Mutating a minibinder against a Dinoroseobacter DUF4329 protein

The target is a DUF4329 domain-containing protein from Dinoroseobacter, possibly just one domain of it.

Target sequence: MAGVLAFLAGPLVAESGAAPAAELAFVKGVLAELQARSFRWDREYCGYIGYTAEGELVASRARRGTADSCLPPWPRRFDPVASYHTHGGYDPGAWSEIPSDIDIVSDAADGIDGYVATPGGRLWYIDGSERMARQICGVGCLPMDADFAPETDITVAESYSYEDLLGILSH

Starting binder, 69 residues: RPPREGEYFLSEEEKRELFRKVAKKMGLSEELAEKFLDKFMEDYGEEDMTEEQAIQVQQDFILDELEEQ

A model of the two together, with the target as the first chain:
């Protein structure tokens, strides 16, 4: 007996626990352009990425947030598959080189993934469904804050769970 | 008297009028202000905002658009 595969109607987007290669290349470009502004103003910049009805990968216009938070408007022209944001200027005392527990919870609540750029030029992928953050590439991968000081940079893990970040950030 | 809970959110037209005032105070020409206003309303036209919230968002939006020029 052959199993019946119930195919749900909707956009055909392959979701996995790892960042899709095309999505990663695209978001690197988006975040790279925002890094200098994020450092200059010491403010987060945020938005969403997704696919048009024609399958083209697009990003919403970035919103300028605060030094430690940013909530972008939900885009009207596409259904988001991931959020993106930057972390402002280098601040090791505020753990600027890692995502926050709030970053994970926000993406998980929206049912999407996320991408975080840090002042050291690190890029993080947030798996919203697994509630995990994974370092895609390390220091210098993206444009860096001139104030980034390698000698004050702390040990940053390759991944963090939501529970790890909750414990570290003590909110 | 202080405002009550459930402060008034601006209508679409009120956001447009406020944007023009903010842009003028920031020194934009009318032509540039209208161009940026169109982009602003694409992103924020349906977002609930009080006047105070809208002023801050509009100022930040204009600064970023100017930086891209």
């Amino acid at each position: 007996m052959a199993g019946v595969l119930a195919f749900l109607a909707g956009p055909l987007v392959a979701e996995s626990g790892a960042a899709p290669a095309a999505e990663l290349a695209f978001v690197k470009g988006v975040l790279a352009e925002l890094q200098a502004r994020s450092f200059r103003w010491d403010r987060e910049y945020c938005g969403y990425i997704g696919y048009t009805a024609e399958g083209e990968l697009v990003a919403s216009r970035a919103r300028r947030g605060t030094a430690d938070s940013c909530l972008p408007p939900w885009p009207r022209r596409f259904d988001p598959v991931a959020s993106y944001h930057t972390h402002g200027g280098y601040d090791p005392g505020a753990w600027s080189e890692i995502p926050s527990d709030i970053d994970i919870v926000s993406d998980a609540a929206d049912g999407i993934d996320g991408y975080v750029a840090t002042p050291g030029g690190r890029l993080w992928y947030i798996d919203g469904s697994e509630r995990m953050a994974r370092q895609i590439c390390g220091v210098g991968c993206l444009p860096m804050d001139a104030d980034f000081a390698p000698e004050t940079d702390i040990t940053v893990a390759e991944s963090y769970s939501y529970e790890d970040l909750l414990g570290i950030l003590s909110h | 008297r202080p405002p009550r809970e459930g402060e008034y959110f601006l209508s679409e037209e009120e956001k447009r009028e406020l944007f023009r005032k903010v842009a003028k105070k920031m020194g934009l020409s009318e032509e540039l202000a209208e161009k940026f206003l169109d982009k602003f309303m694409e992103d924020y036209g349906e977002e609930d905002m009080t006047e105070e919230q809208a002023i801050q968002v509009q100022q930040d939006f204009i600064l970023d658009e100017l930086e891209e020029q």

The target site includes helical R37, W41 and D110, strand residues Y45, Y48, R63 and R64, and loop residues R61, A62 and L71 through R77. It offers positive charge alongside aromatic and proline rings.

Nothing here is measured: all structures and binding effects are computed. Each variant mutates the incumbent, the best binder so far, and is compared with it.

Problem 1. Classify L63→M as predicted to enhance, reduce or preserve affinity. Solution. Strongly affinity-reducing. Binder L63, in helix 3, only grazes target R64, yet the variant cannot be placed reliably. So slight a contact does not explain the loss.

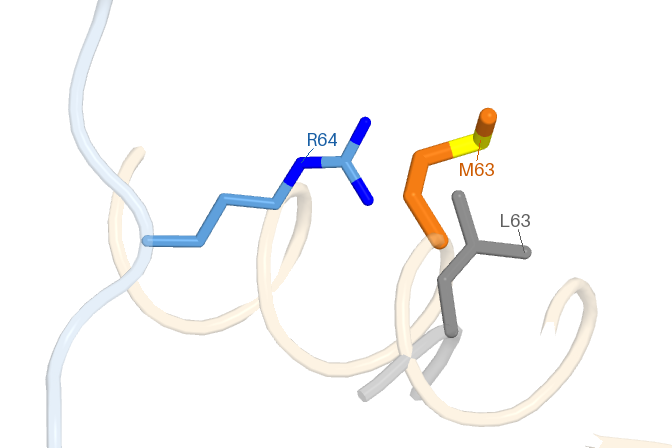
L63→M beside target R64, with the old side chain gray, the new one orange and the target blue. These views use one predicted model apiece and draw its polar contacts as dashes; the text follows the consensus of the predictions, so the two can differ.

Problem 2. Would E42→D/E47→K/D64→N be expected to bind better or worse than the incumbent? Solution. Worse. The original acids form salt bridges with target arginines: E42 with R61 and R77, E47 with R63, and D64 with R37 and R64. No dependable binding mode remains. Lost charge complementarity is plausible, but no mutation is isolated.

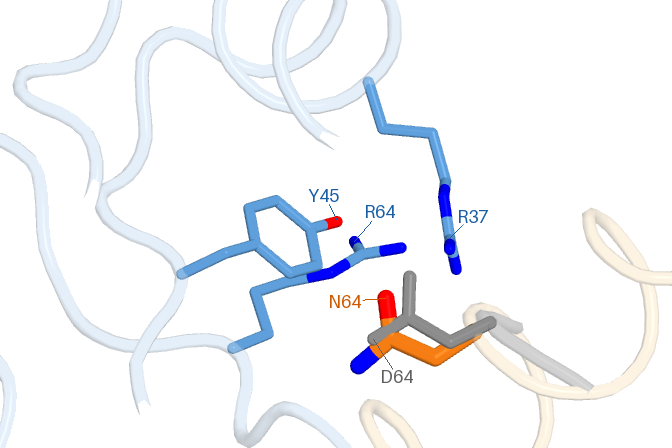
D64→N overlaid on the incumbent's pose, with target R37, Y45 and R64.

Problem 3. Is predicted binding preserved, improved or reduced following D60→E? Solution. Greatly reduced. In helix 3, D60 pairs with target R43 and rests against R64. Glutamate keeps the charge but leaves placement uncertain, suggesting that side-chain length matters.

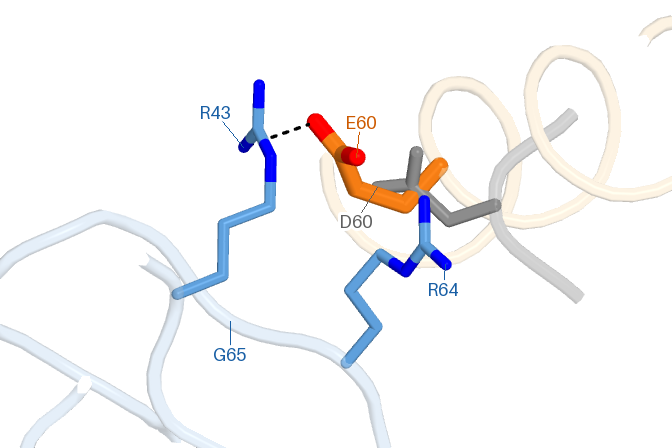
D60→E with target R43, R64 and G65.

Problem 4. Does E42→W/E47→R/L63→K retain less predicted affinity than the incumbent? Solution. Yes, it retains less. The acids pairing with target R61, R77 and R63 disappear, and the complex becomes uncertain. Two added positive charges may also repel the arginines, though the effects cannot be separated.

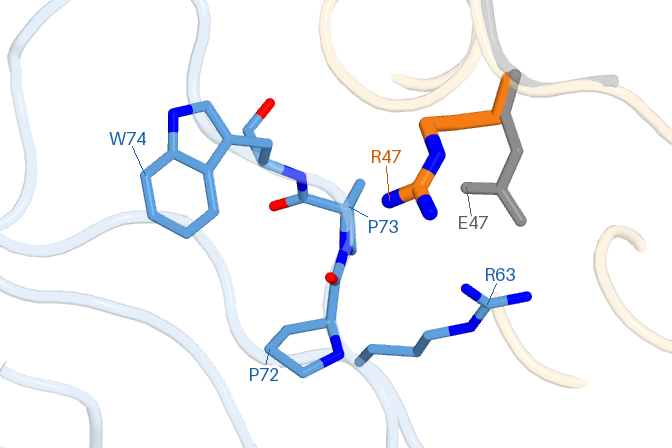
E47→R overlaid on the incumbent's pose, with target R63 and P72 through W74.

Problem 5. If we make E67→P, do we lose predicted affinity? Solution. Yes, it falls sharply. Near the end of helix 3, E67 touches target R37, pairs with R40 and hydrogen-bonds to W41. Proline lacks that polar group and may distort the helix; the variant has no reliable placement.

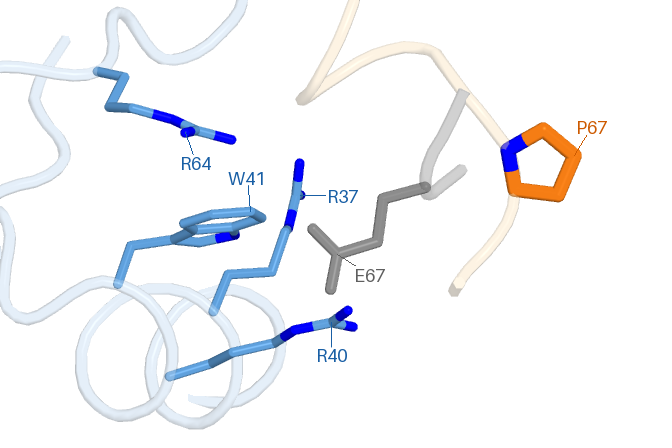
E67→P overlaid on the incumbent's pose, with target R37, R40 and W41.

Problem 6. Classify the modelled effect of D48→Y as affinity-enhancing, affinity-reducing or neutral. Solution. Affinity-enhancing, and this becomes the incumbent. Neither residue at this binder loop position touches the target steadily, and binder E47 loses its bridge to target R63. The contacts leave the gain unexplained.

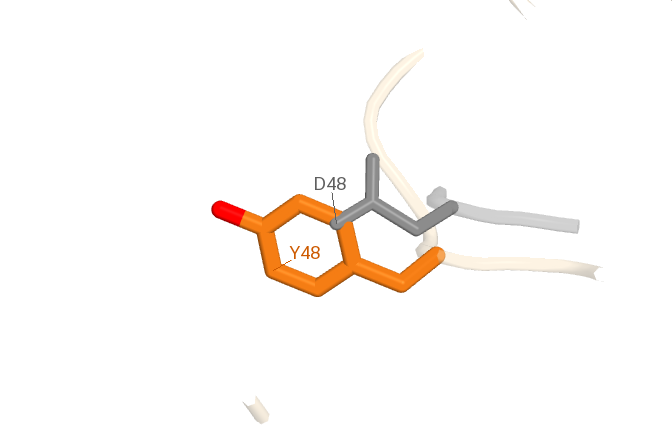
D48→Y, with no target residue near enough to draw.

Problem 7. Would K39→E/V57→E/D64→Q be predicted to bind better or worse? Solution. Far worse. Binder K39 meets target R61 through packing and a backbone hydrogen bond, V57 brushes R63, and D64 engages R37, Y45 and R64. The variant's position is unresolved. Neutralizing D64 may contribute, but it is not changed alone.

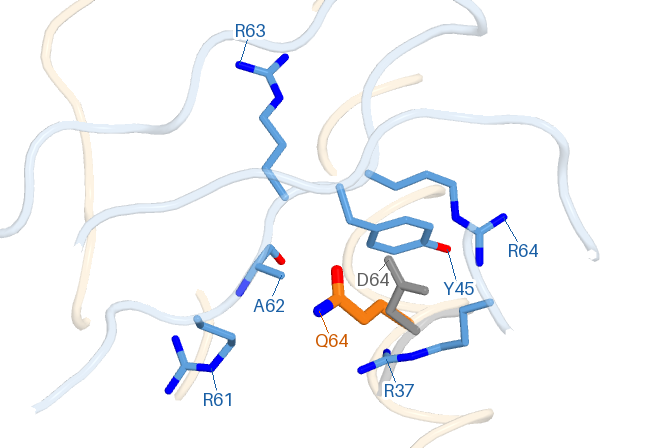
D64→Q overlaid on the incumbent's pose, with target R37, Y45 and R61 through R64.

Problem 8. Is computed binding preserved, improved or reduced following Y44→V/E46→M/E65→N? Solution. Greatly reduced. Binder Y44 lies against target R63 and P73, while E46 and E65 pair with target R76 and R61 respectively. Removing a ring and two acids together probably explains why no convincing complex emerges.

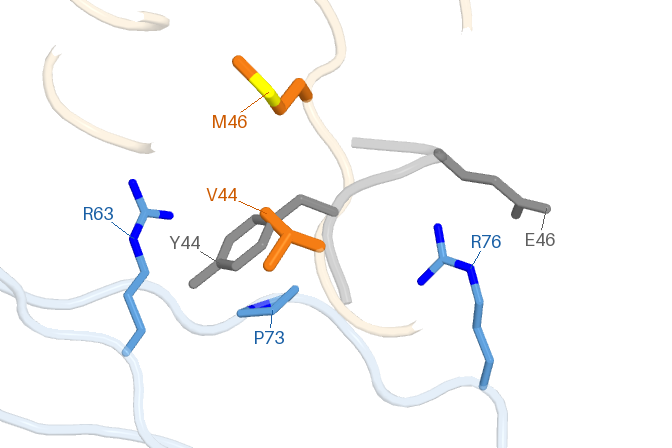
Y44→V/E46→M overlaid on the incumbent's pose, with target R63, P73 and R76.

Problem 9. Does E47→S retain less modelled affinity than the incumbent? Solution. Yes, much less. Binder loop residue E47 now leans on target P73, and with serine the docking becomes uncertain. That one contact hardly accounts for so large a drop.

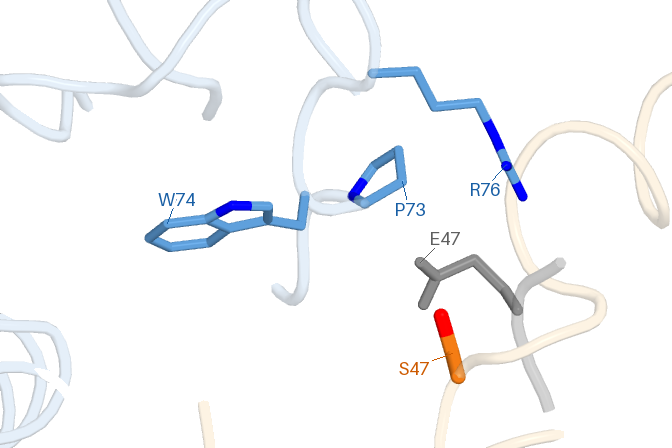
E47→S with target P73, W74 and R76.

Problem 10. If we make F61→Y, do we lose computed affinity? Solution. No, we gain it, and the mutation is carried forward. The ring in helix 3 still lies against target R61 and now also hydrogen-bonds to it. Tyrosine's hydroxyl apparently adds a polar contact without sacrificing packing.

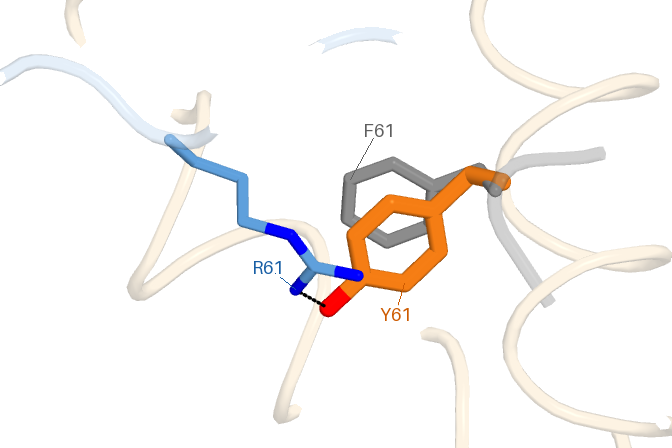
F61→Y with target R61.

Problem 11. Classify Y44→M as predicted to enhance, reduce or preserve affinity. Solution. Strongly affinity-reducing. From helix 2, Y44 hydrogen-bonds to the target backbone at R61, A62 and R63 and contacts R61 and P73. Methionine makes only a backbone hydrogen bond with target R76. The binder shifts, gaining contacts with target R63 and R64 but losing those of its own R1 and P2. The ring and hydroxyl probably help orient it.

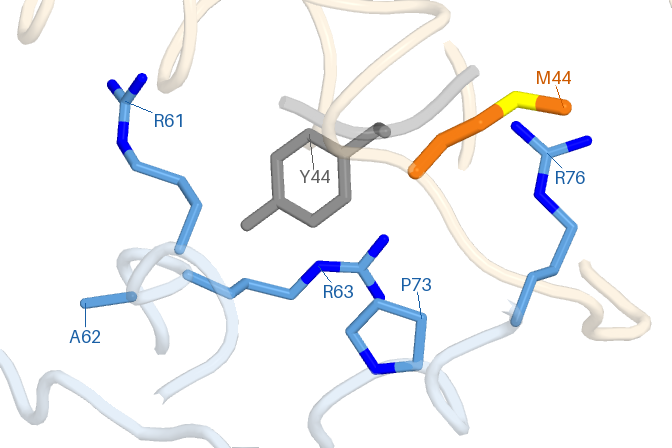
Y44→M with target R61 through R63, P73 and R76.

Problem 12. Would P2→F be expected to bind better or worse than the incumbent? Solution. Far worse. In the binder's N-terminal loop, P2 touches target W74 and D110. Phenylalanine keeps only W74, and binder R1 loses its backbone hydrogen bond with target Y48. Compact, rigid proline may position the terminus.

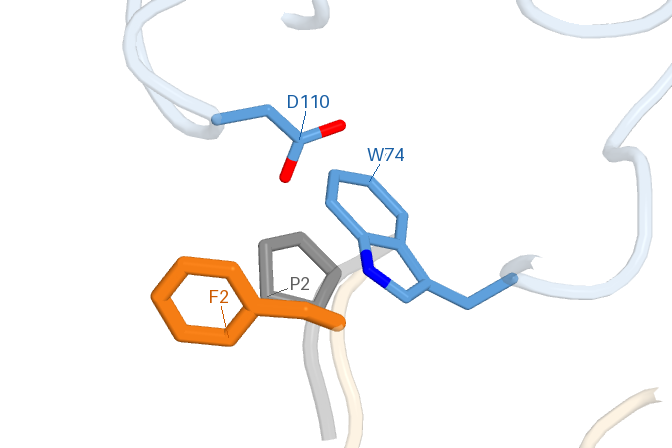
P2→F with target W74 and D110.

Problem 13. Is predicted binding preserved, improved or reduced following P2→S/Y48→F/D64→P? Solution. Greatly reduced. Binder Y48 by now lies along target W74, P75 and R76, sharing a main-chain hydrogen bond with W74. The variant has no trustworthy placement, but the missing hydroxyl cannot be singled out: P2's ring and D64's charge also go, and proline may disrupt helix 3.

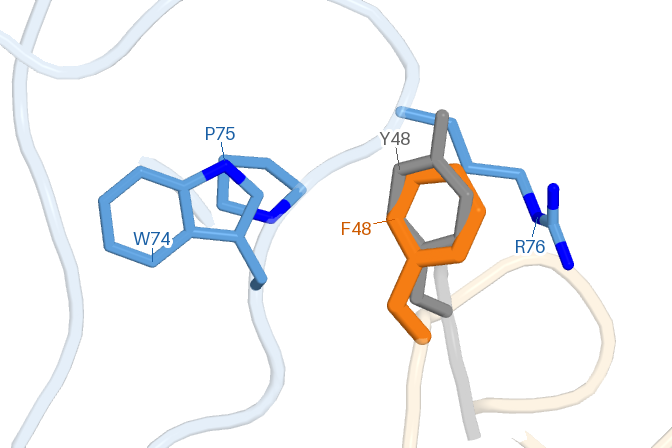
Binder Y48→F with target W74, P75 and R76.

Problem 14. Does L63→F/D64→L/E68→K retain less computed affinity? Solution. Yes, far less. Binder L63 skims target R64, D64 bridges to R37 and R64, and E68 bridges to R37. No clear binding mode survives. Together, added hydrophobic bulk and positive charge probably suit this arginine patch poorly.

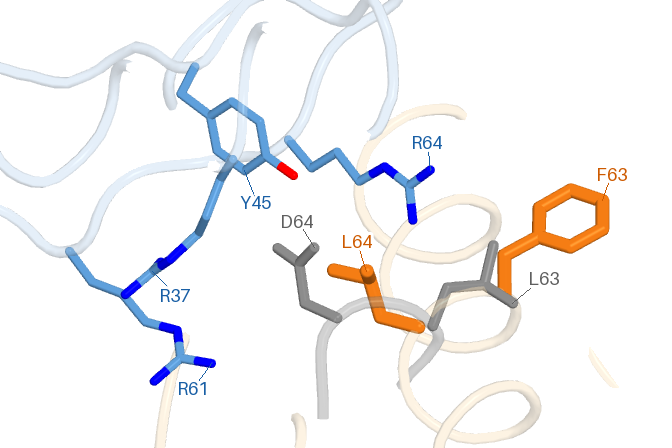
L63→F/D64→L with target R37, Y45, R61 and R64.

Problem 15. If we make E65→H, do we lose modelled affinity? Solution. Yes, affinity falls. In helix 3, E65 forms a salt bridge with target R61, which histidine scarcely reaches. Binder Y61 also loses both its contacts with that arginine, suggesting that the acid holds it in place for the tyrosine.

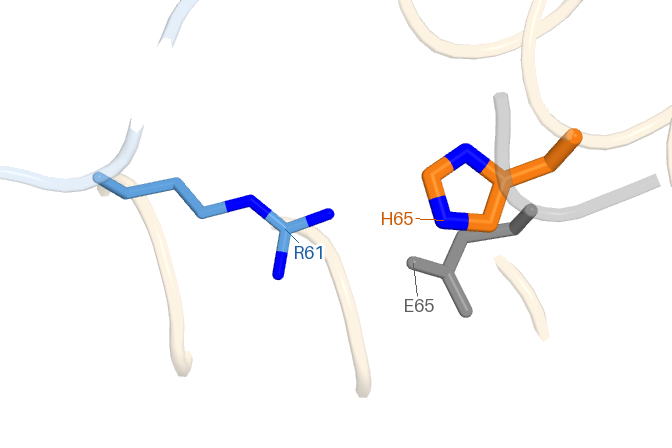
E65→H with target R61.

Problem 16. Classify the predicted effect of E47→S/Q53→E/E68→Q as affinity-enhancing, affinity-reducing or neutral. Solution. Strongly affinity-enhancing, making this the incumbent. Yet each position loosens its contact. S47 only brushes target P73 through R76, where E47 rested on P73 and P75; E53 gives up a light touch on target L71 through P73; and Q68 loses the bridge to target R37. Elsewhere, binder R1 gains packing with target L71 and a main-chain hydrogen bond with P72. Binder D64 trades its bonds with target Y45 and R64 for a bridge to R61, and binder Y44 releases target A62. This rearrangement may underlie the gain, but no single mutation earns the credit. E47→S alone hurts an earlier incumbent, so context appears to matter.

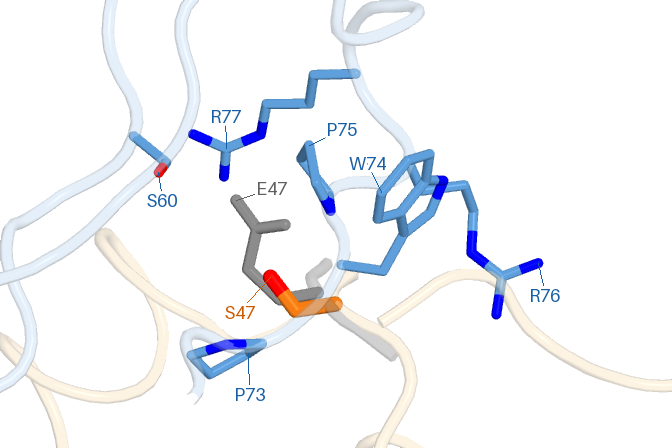
E47→S with target S60 and P73 through R77.

Problem 17. Would P2→W/D43→H/D60→Y be predicted to bind better or worse? Solution. Far worse. Binder W2 keeps target W74 but loses D110. H43 replaces a salt bridge to target R61 with a hydrogen bond, and Y60 exchanges one to target R63 for packing against R64. Other contacts are both gained and lost. The missing bridges and bulkier terminus may all contribute.

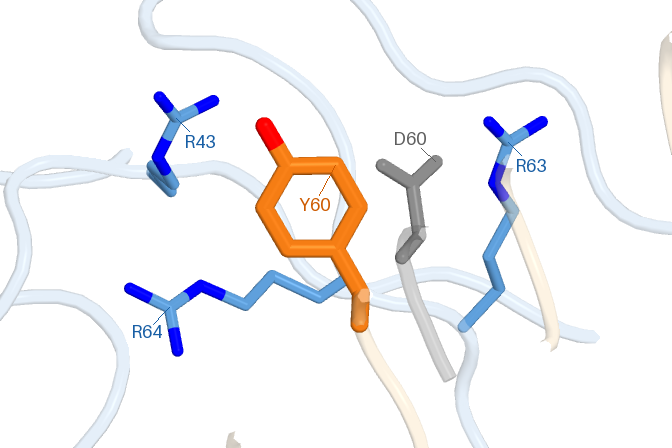
D60→Y with target R43, R63 and R64.

The best design is variant 16, carrying E47→S/D48→Y/Q53→E/F61→Y/E68→Q, and it is predicted to bind far better than the start.

Final sequence: RPPREGEYFLSEEEKRELFRKVAKKMGLSEELAEKFLDKFMEDYGESYMTEEEAIQVQQDYILDELEQQ

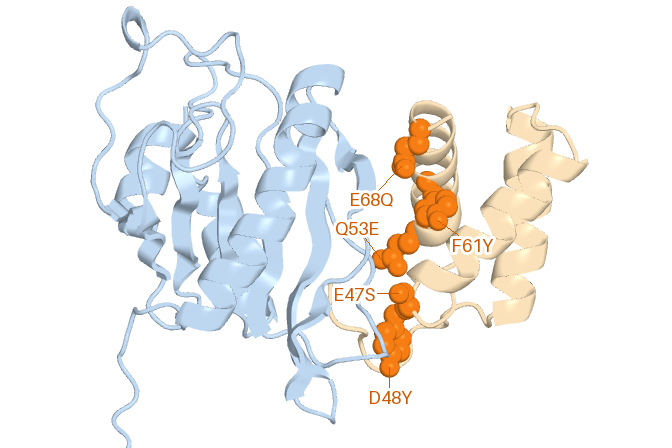
The final complex, with the target pale blue, the binder pale orange and side chains that differ from the start as orange spheres.

The predictions favor acids facing the target's arginines: binder D43 and E65 at R61, D64 at R37 and R61, D60 at R63, and E46 at R77. They favor binder tyrosines at 44, reaching the target backbone, at 61, bonding to target R61, and at 48, lying along target W74 through R76. Binder P2 suits target W74 and D110, and binder E67 rests against target W41.

They disfavor a bulky ring at binder position 2, methionine at 44 or 63, a longer acid at 60, histidine at 65, proline in helix 3, and combinations that add positive charge near the arginines. Placement seems to matter more than total negative charge, since the best design has fewer acids than the start.